User: The target is a probable mitochondrial arginine--tRNA ligase from Tephritidae: MTAGRWLITLATIFSTQLLPTAGFQTSQAANPELQEFIQRVERLVLNTTDRALIITRNVYLNLSKEMPPTLLEATNQTMQNYMAQVQDALDGTSYTNFTLKRRLLRQFKVNNLQIELLRRQLEPLQPEFNFQLISDEFYKSEKNVTEFDNLYLSFMSEFAAASQQLWDRLSEPTVEEQQELLELLDEISKEQQLREKDKLYDEFIAMYLFKIEENEQEAKELY

The starting design is an 88-residue minibinder: MTNEEKLEAIDDLIEGFYAMYREMLSVEREGASLERLEAILDVLEDLIEIAKDLIEEAPEDKGQLEIILELLKVMREEAKAKIAEAKS

Co-folded model of the target and the binder:
Amino acid sequence: MTAGRWLITLATIFSTQLLPTAGFQTSQAANPELQEFIQRVERLVLNTTDRALIITRNVYLNLSKEMPPTLLEATNQTMQNYMAQVQDALDGTSYTNFTLKRRLLRQFKVNNLQIELLRRQLEPLQPEFNFQLISDEFYKSEKNVTEFDNLYLSFMSEFAAASQQLWDRLSEPTVEEQQELLELLDEISKEQQLREKDKLYDEFIAMYLFKIEENEQEAKELY
Amino acid sequence: MTNEEKLEAIDDLIEGFYAMYREMLSVEREGASLERLEAILDVLEDLIEIAKDLIEEAPEDKGQLEIILELLKVMREEAKAKIAEAKS
């Protein structure tokens, strides 16, 4: 598993899709075990996202110390702007900022593409520099890869534990009512390919999480 | 497109770009057949068109999408240069 794939994979966990949301919100409000599950996984997703943002900020802190001066001069403003935006997002409330935080993780990937292409353009012009592929070296470093790997493994483990707790506590009428949710949770538990598992997590987040925040945002946008 | 559909499509575009960047690194290190280079170029052209379409559909993300589009175009020209070398 490559470091670049992990970083892209982690960011796509929090993508969302079209939502058939109104019916589920009504059903969720009527069942306290389901409400507890949703709140638990919302906190898990937000915490995982915050931890990912901290890792990306630390990447740029470390890269700034190691870059050759020519590349640093060309890229420093991009990295500093990103780190400031991450700090601002981490100081805000987690529920109101999920879309912003996901957009920042995307911005990290875009920034890294810019840096890698600039490094590649500069390397032939300065053949005495021993440039390493900064994005590849970052992704391959045991510390940075291990941090994202451990974060993702922790997310999967905690999600599975929350799913099992929901399954253990649901009453039989709620099981019948929530067949789509339970089938999706079962699919997530059985999927072994991380890319496909990420798509299932994204589907789950899109269908079931952060619905109160979306409704409040939609109401504000009408005015 | 919904906000969620736009974000997923942009993430898919970035994933496609990373995949093609790694293909181009492999080409530089190991060489490649003309057939493989032309396949890479075809994918890059598709990604460029997707980026252009998303700029029209998602004006609020235009800044990020224009950066991605510019980077895709740089890599397209690199692939074209490799194809020209392979034909000469």

Where do they meet?

Expert: Binder helices 1 and 3 lie along a helical stretch of the target, where hydrophobic V110, L113 and L117 are flanked by positively charged R103, R106, K109 and R120. All structures and binding outcomes here are computed estimates, not measurements.

User: What does I to V at binder position 10 do?

Expert: It ranks about level, so the start remains the baseline, the best design so far. Valine rests against target R106 as isoleucine does, suggesting the extra carbon is dispensable.

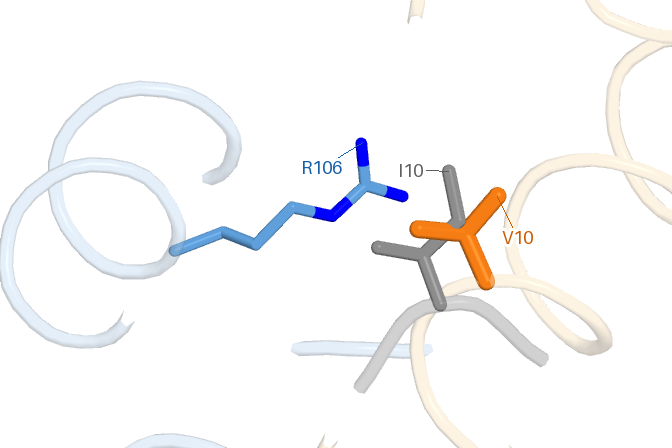
I to V at position 10 beside target R106, with the old side chain gray, the new one orange and target residues blue. In every panel, a dashed line is a polar contact in that particular model; only those that persist from model to model count as bonds in the text.

User: And Y to W at position 21?

Expert: It ranks lower and is dropped. Tyrosine hydrogen-bonds to target E116 and lies against E116 and L117. The tryptophan variant cannot be placed reliably, perhaps because its larger ring lacks room.

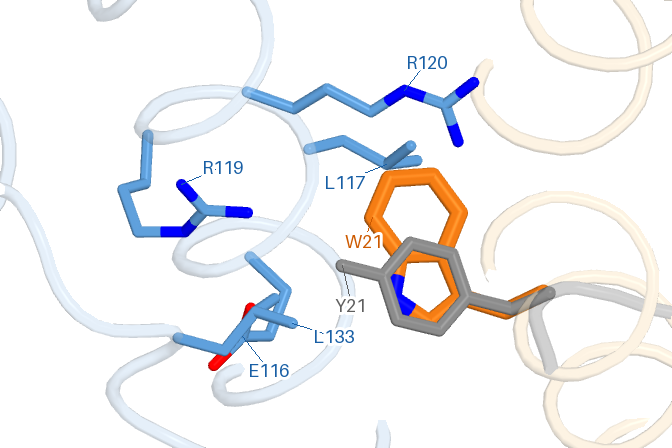
Y to W at position 21, overlaid on the baseline pose near target E116, L117 and R120.

User: What about L to N at position 25?

Expert: This comes out ahead in the prediction and becomes the baseline. Leucine has no consistent partner, whereas asparagine hydrogen-bonds to target R120, so a polar group seems to suit this spot. Binder E28 loses its salt bridge to that arginine, while binder E60 and Q64 gain contacts with target R103.

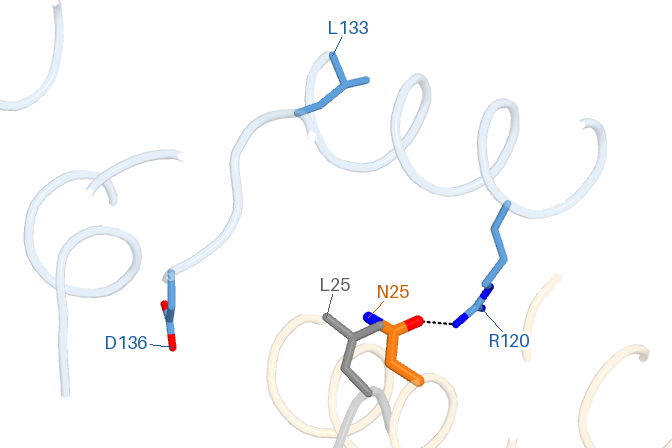
L to N at position 25, with target R120, L133 and D136.

User: Suppose a round combines I to D at position 10, D to Q at position 61 and E to T at position 78?

Expert: The combination ranks far lower and is discarded. In the baseline, binder I10 touches target R106, binder D61 pairs with target R103 and R106, and binder E78 pairs with target R120. Removing those salt bridges may hurt, but the variant has no dependable pose and the blame cannot be divided.

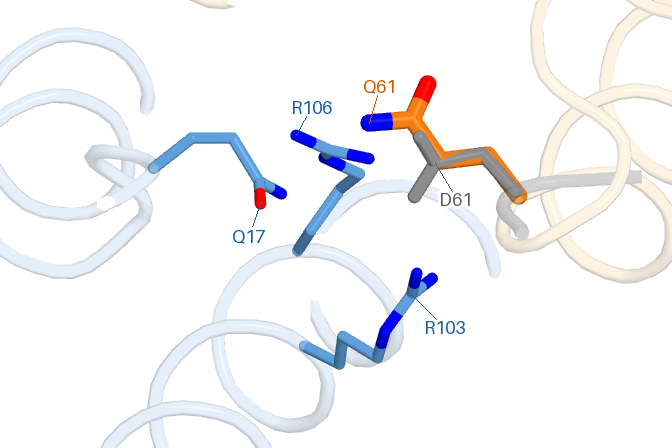
D to Q at position 61, overlaid on the baseline pose near target R103 and R106.

User: How does Q to N at position 64 fare?

Expert: It comes out behind, so glutamine stays. Binder Q64 hydrogen-bonds to target R106, Q107 and the backbone of R103. Asparagine's shorter reach may miss these partners, though its placement is uncertain.

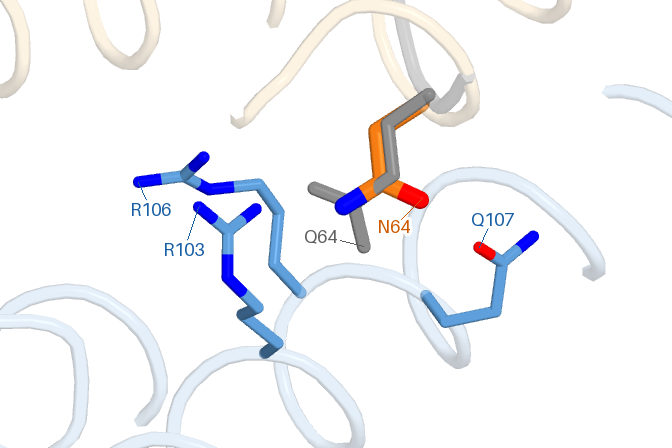
Q to N at position 64, overlaid on the baseline pose near target R103, R106 and Q107.

User: What about I to K at position 10, L to R at position 71 and E to A at position 78?

Expert: They fall far behind in the prediction, and none is kept. Binder L71 normally nestles against target L113, Q114 and L117. No reliable pose emerges, but adding positive charges near an arginine-rich surface while removing the salt bridge to target R120 is plausibly unfavorable. No single substitution is isolated.

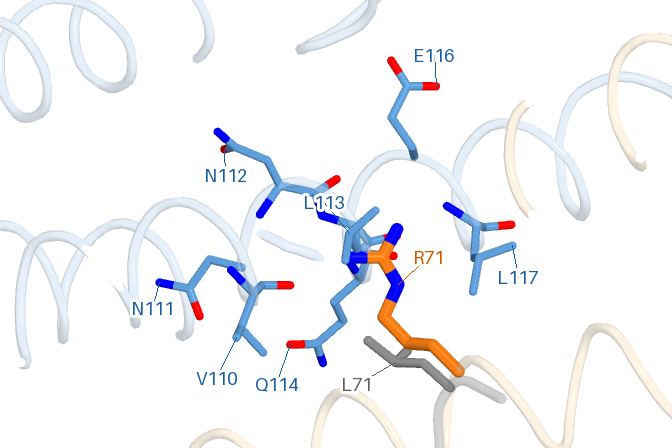
L to R at position 71, overlaid on the baseline pose near target L113, Q114 and L117.

User: And D to N at position 61?

Expert: It ranks lower, leaving the baseline unchanged. Aspartate's salt bridges to target R103 and R106 give way to no stable contact. The binder also shifts, and its F17 and Y21 lose touch with target L117. Since asparagine is nearly the same size, the missing charge is the likely cause.

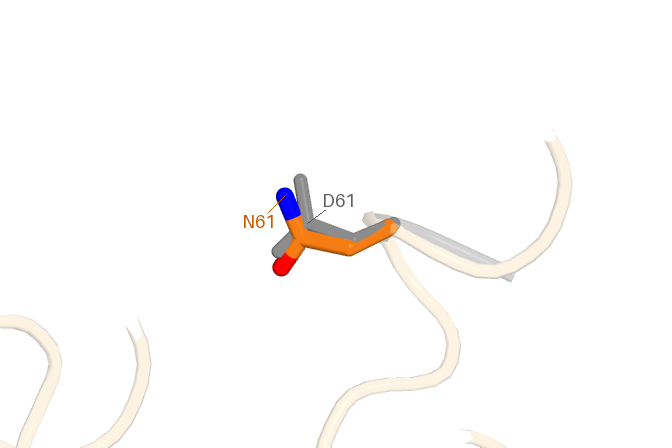
D to N at position 61, with the old binder overlaid on the new pose.

User: Next door, what does E to D at position 60 do?

Expert: The ranking hardly moves, and glutamate stays. The shorter acid only grazes target R103 instead of forming a salt bridge. Binder D11 gains one with target R106, which may compensate.

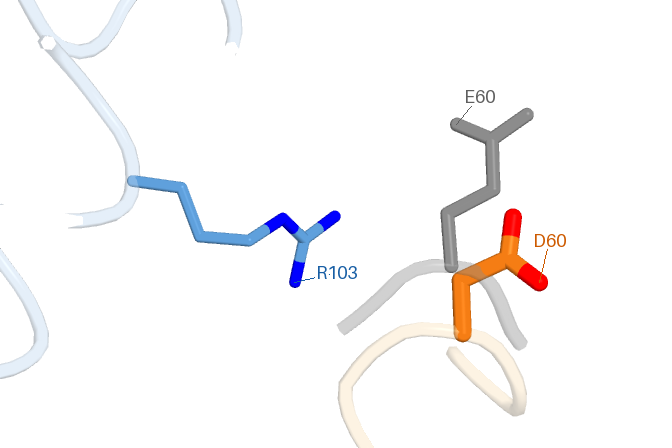
E to D at position 60, with target R103.

User: How about I to M at position 68?

Expert: It roughly ties and is not adopted. Both hydrophobic side chains lean on target V110, which apparently accepts either shape.

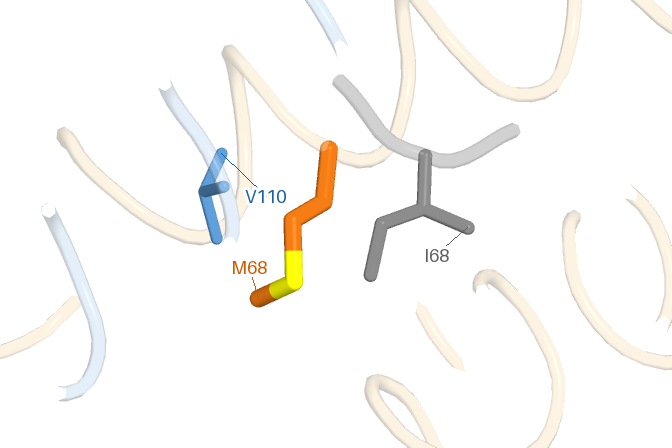
I to M at position 68, with target V110.

User: What happens with Q to R at position 64?

Expert: It ranks far lower and is set aside. With no trustworthy pose, the explanation is an inference: arginine replaces a hydrogen-bonding amide with a long, positive side chain beside target R103 and R106. Together with the asparagine result, this suggests both length and charge matter.

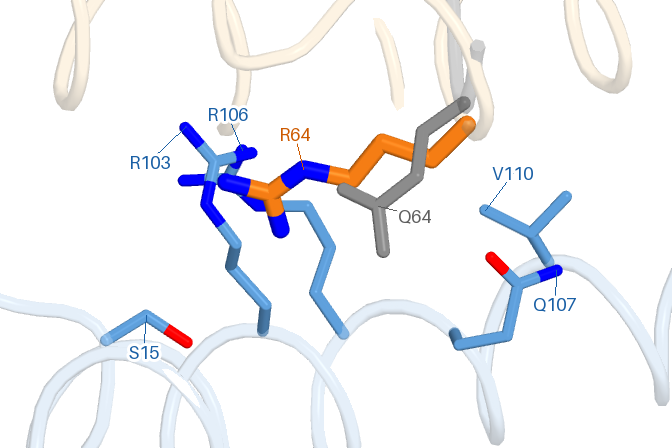
Q to R at position 64, overlaid on the baseline pose near target R103, R106 and Q107.

User: And D to W at position 61?

Expert: Tryptophan comes out far behind, so aspartate remains. Like asparagine, it cannot form salt bridges with target R103 and R106. Its bulk may explain the larger drop, although the bound arrangement is unresolved.

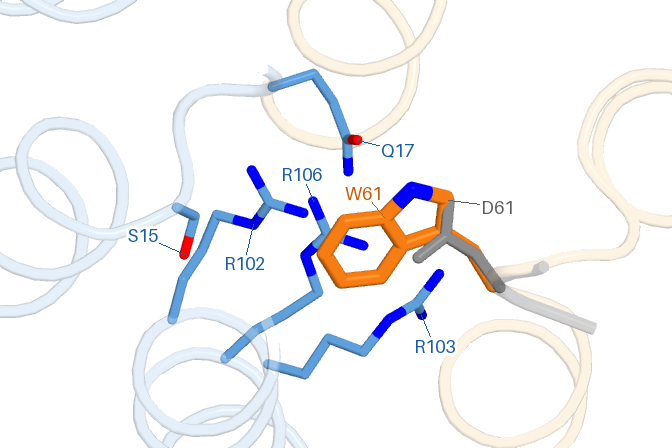
D to W at position 61, overlaid on the baseline pose near target R102, R103 and R106.

User: What does L to H at position 71 do?

Expert: The design ranks far lower, and leucine is retained. The variant's contacts are uncertain, but a polar ring probably fits poorly where leucine meets the hydrophobic target residues L113 and L117.

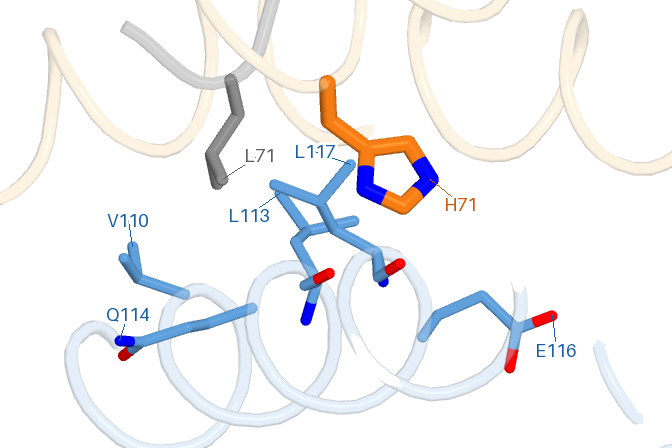
L to H at position 71, with target L113, Q114 and L117.

User: And Y to V at position 21?

Expert: Valine comes out far ahead in the prediction and joins N25 in the baseline. It gives up tyrosine's hydrogen bonds, by now to target E116 and R119, and sits against target I134. Binder N25 gains hydrogen bonds to target E116 and the I134 backbone, plus contact with Q132, while binder E60 loses its salt bridge. Given tryptophan's result, a smaller side chain may let this helix settle more snugly.

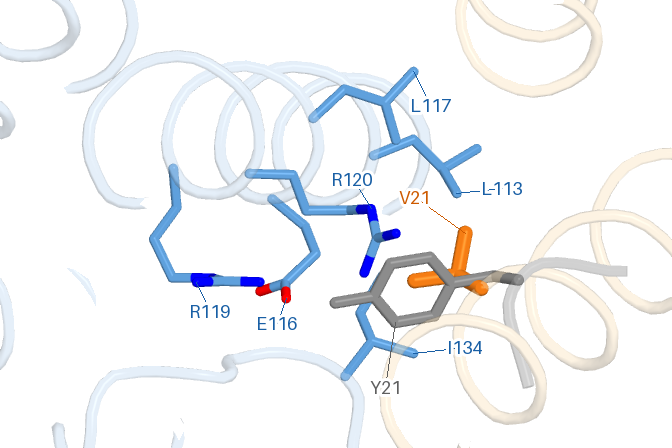
Y to V at position 21, with target E116, R119 and I134.

User: What about E to K at position 4?

Expert: It ranks about the same and is not kept in this round. Contact moves from target T16 to L19, with no salt bridge in either case, so charge seems to matter little here.

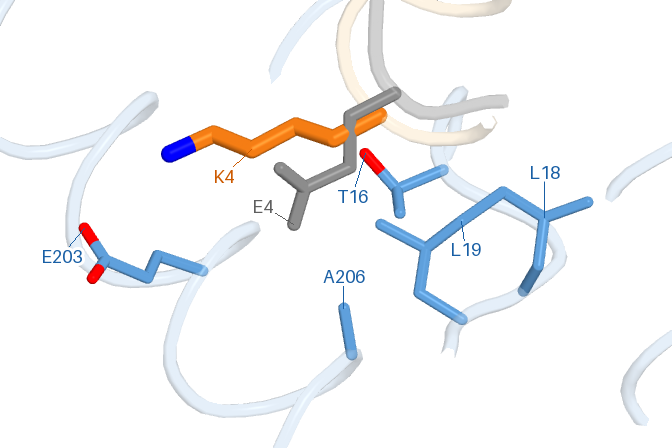
E to K at position 4, with target T16 and L19.

User: What if E to K at position 4 accompanies L to N at position 7 and F to A at position 17?

Expert: The trio ranks higher, and all three enter the baseline. Where binder L7 simply touches target T16, asparagine hydrogen-bonds to its side chain and backbone, and to target R106. Binder A17 keeps phenylalanine's contact with target L113 but not L117, and binder K4 only brushes target Q17.

Elsewhere, target R106 gains a salt bridge with binder D11 and loses its hydrogen bond with binder Q64. Lysine alone changes little, which points toward the other substitutions without separating them.

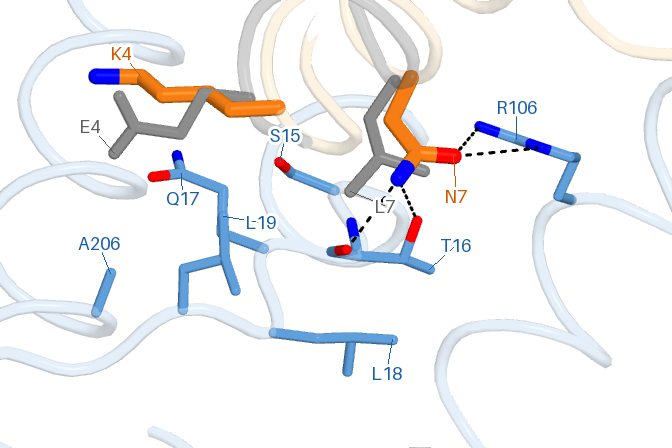
L to N at position 7 and E to K at position 4, with target T16, Q17 and R106.

User: How about I to D at position 14, E to Y at position 15 and R to N at position 22?

Expert: That set comes out behind and is dropped. Binder D14 trades packing against target R106 and K109 for a salt bridge with K109. Binder Y15 touches target I8 and R195 but forfeits the R195 salt bridge. Binder N22 merely skims target G4 and I8, whereas arginine hydrogen-bonds to target T2 and contacts A3 and I134. Binder N7, I10 and D11 also lose contacts with target R106. The combined losses may outweigh the gains.

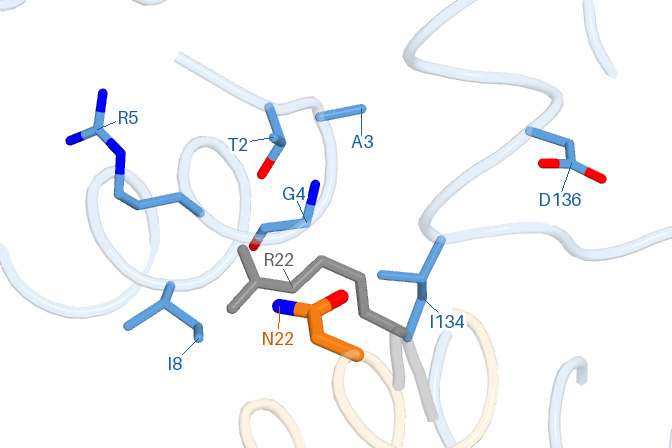
R to N at position 22, with target T2, A3, G4, I8 and I134.

User: And E to Q at position 15?

Expert: It ranks essentially level, so the baseline stands. Glutamine stays against target R195, and a hydrogen bond appears to make up for the salt bridge.

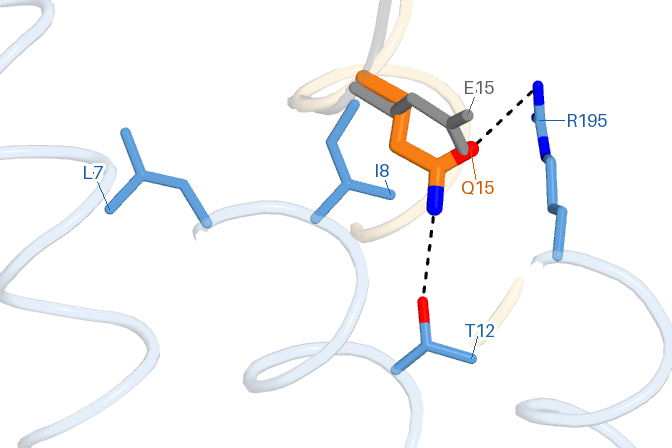
E to Q at position 15, with target I8 and R195.

User: Which design ranks highest overall?

Expert: The one carrying K4, N7, A17, V21 and N25, which ranks far higher than the start and has a confidently predicted interface: MTNKEKNEAIDDLIEGAYAMVREMNSVEREGASLERLEAILDVLEDLIEIAKDLIEEAPEDKGQLEIILELLKVMREEAKAKIAEAKS

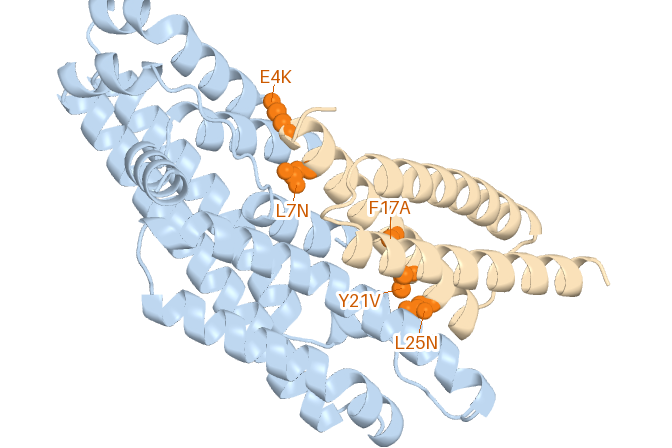
The final complex, with the target pale blue, the binder pale orange and side chains that differ from the start as orange spheres.

User: What does this target want from a binder?

Expert: The predictions favor a hydrophobic center with polar, often acidic, edges. Binder Y18, I67, L71 and V74 cover the target's V110, L113 and L117 strip, while binder D11, D61 and E78 pair with target arginines. Of these, only L71 and D61 are tested singly, and they appear to need a nonpolar side chain and a negative charge, respectively.

On the binder, the predictions also favor compact valine at position 21, hydrogen-bonding asparagine at 25 and glutamine at 64. Asparagine at 7 and alanine at 17 have support only in combination, and positions 10, 15, 60 and 68 tolerate conservative substitutions. The changes to avoid are large rings at 21, loss of the acid at 61, a shorter or positive side chain at 64, and polar or charged groups at 71.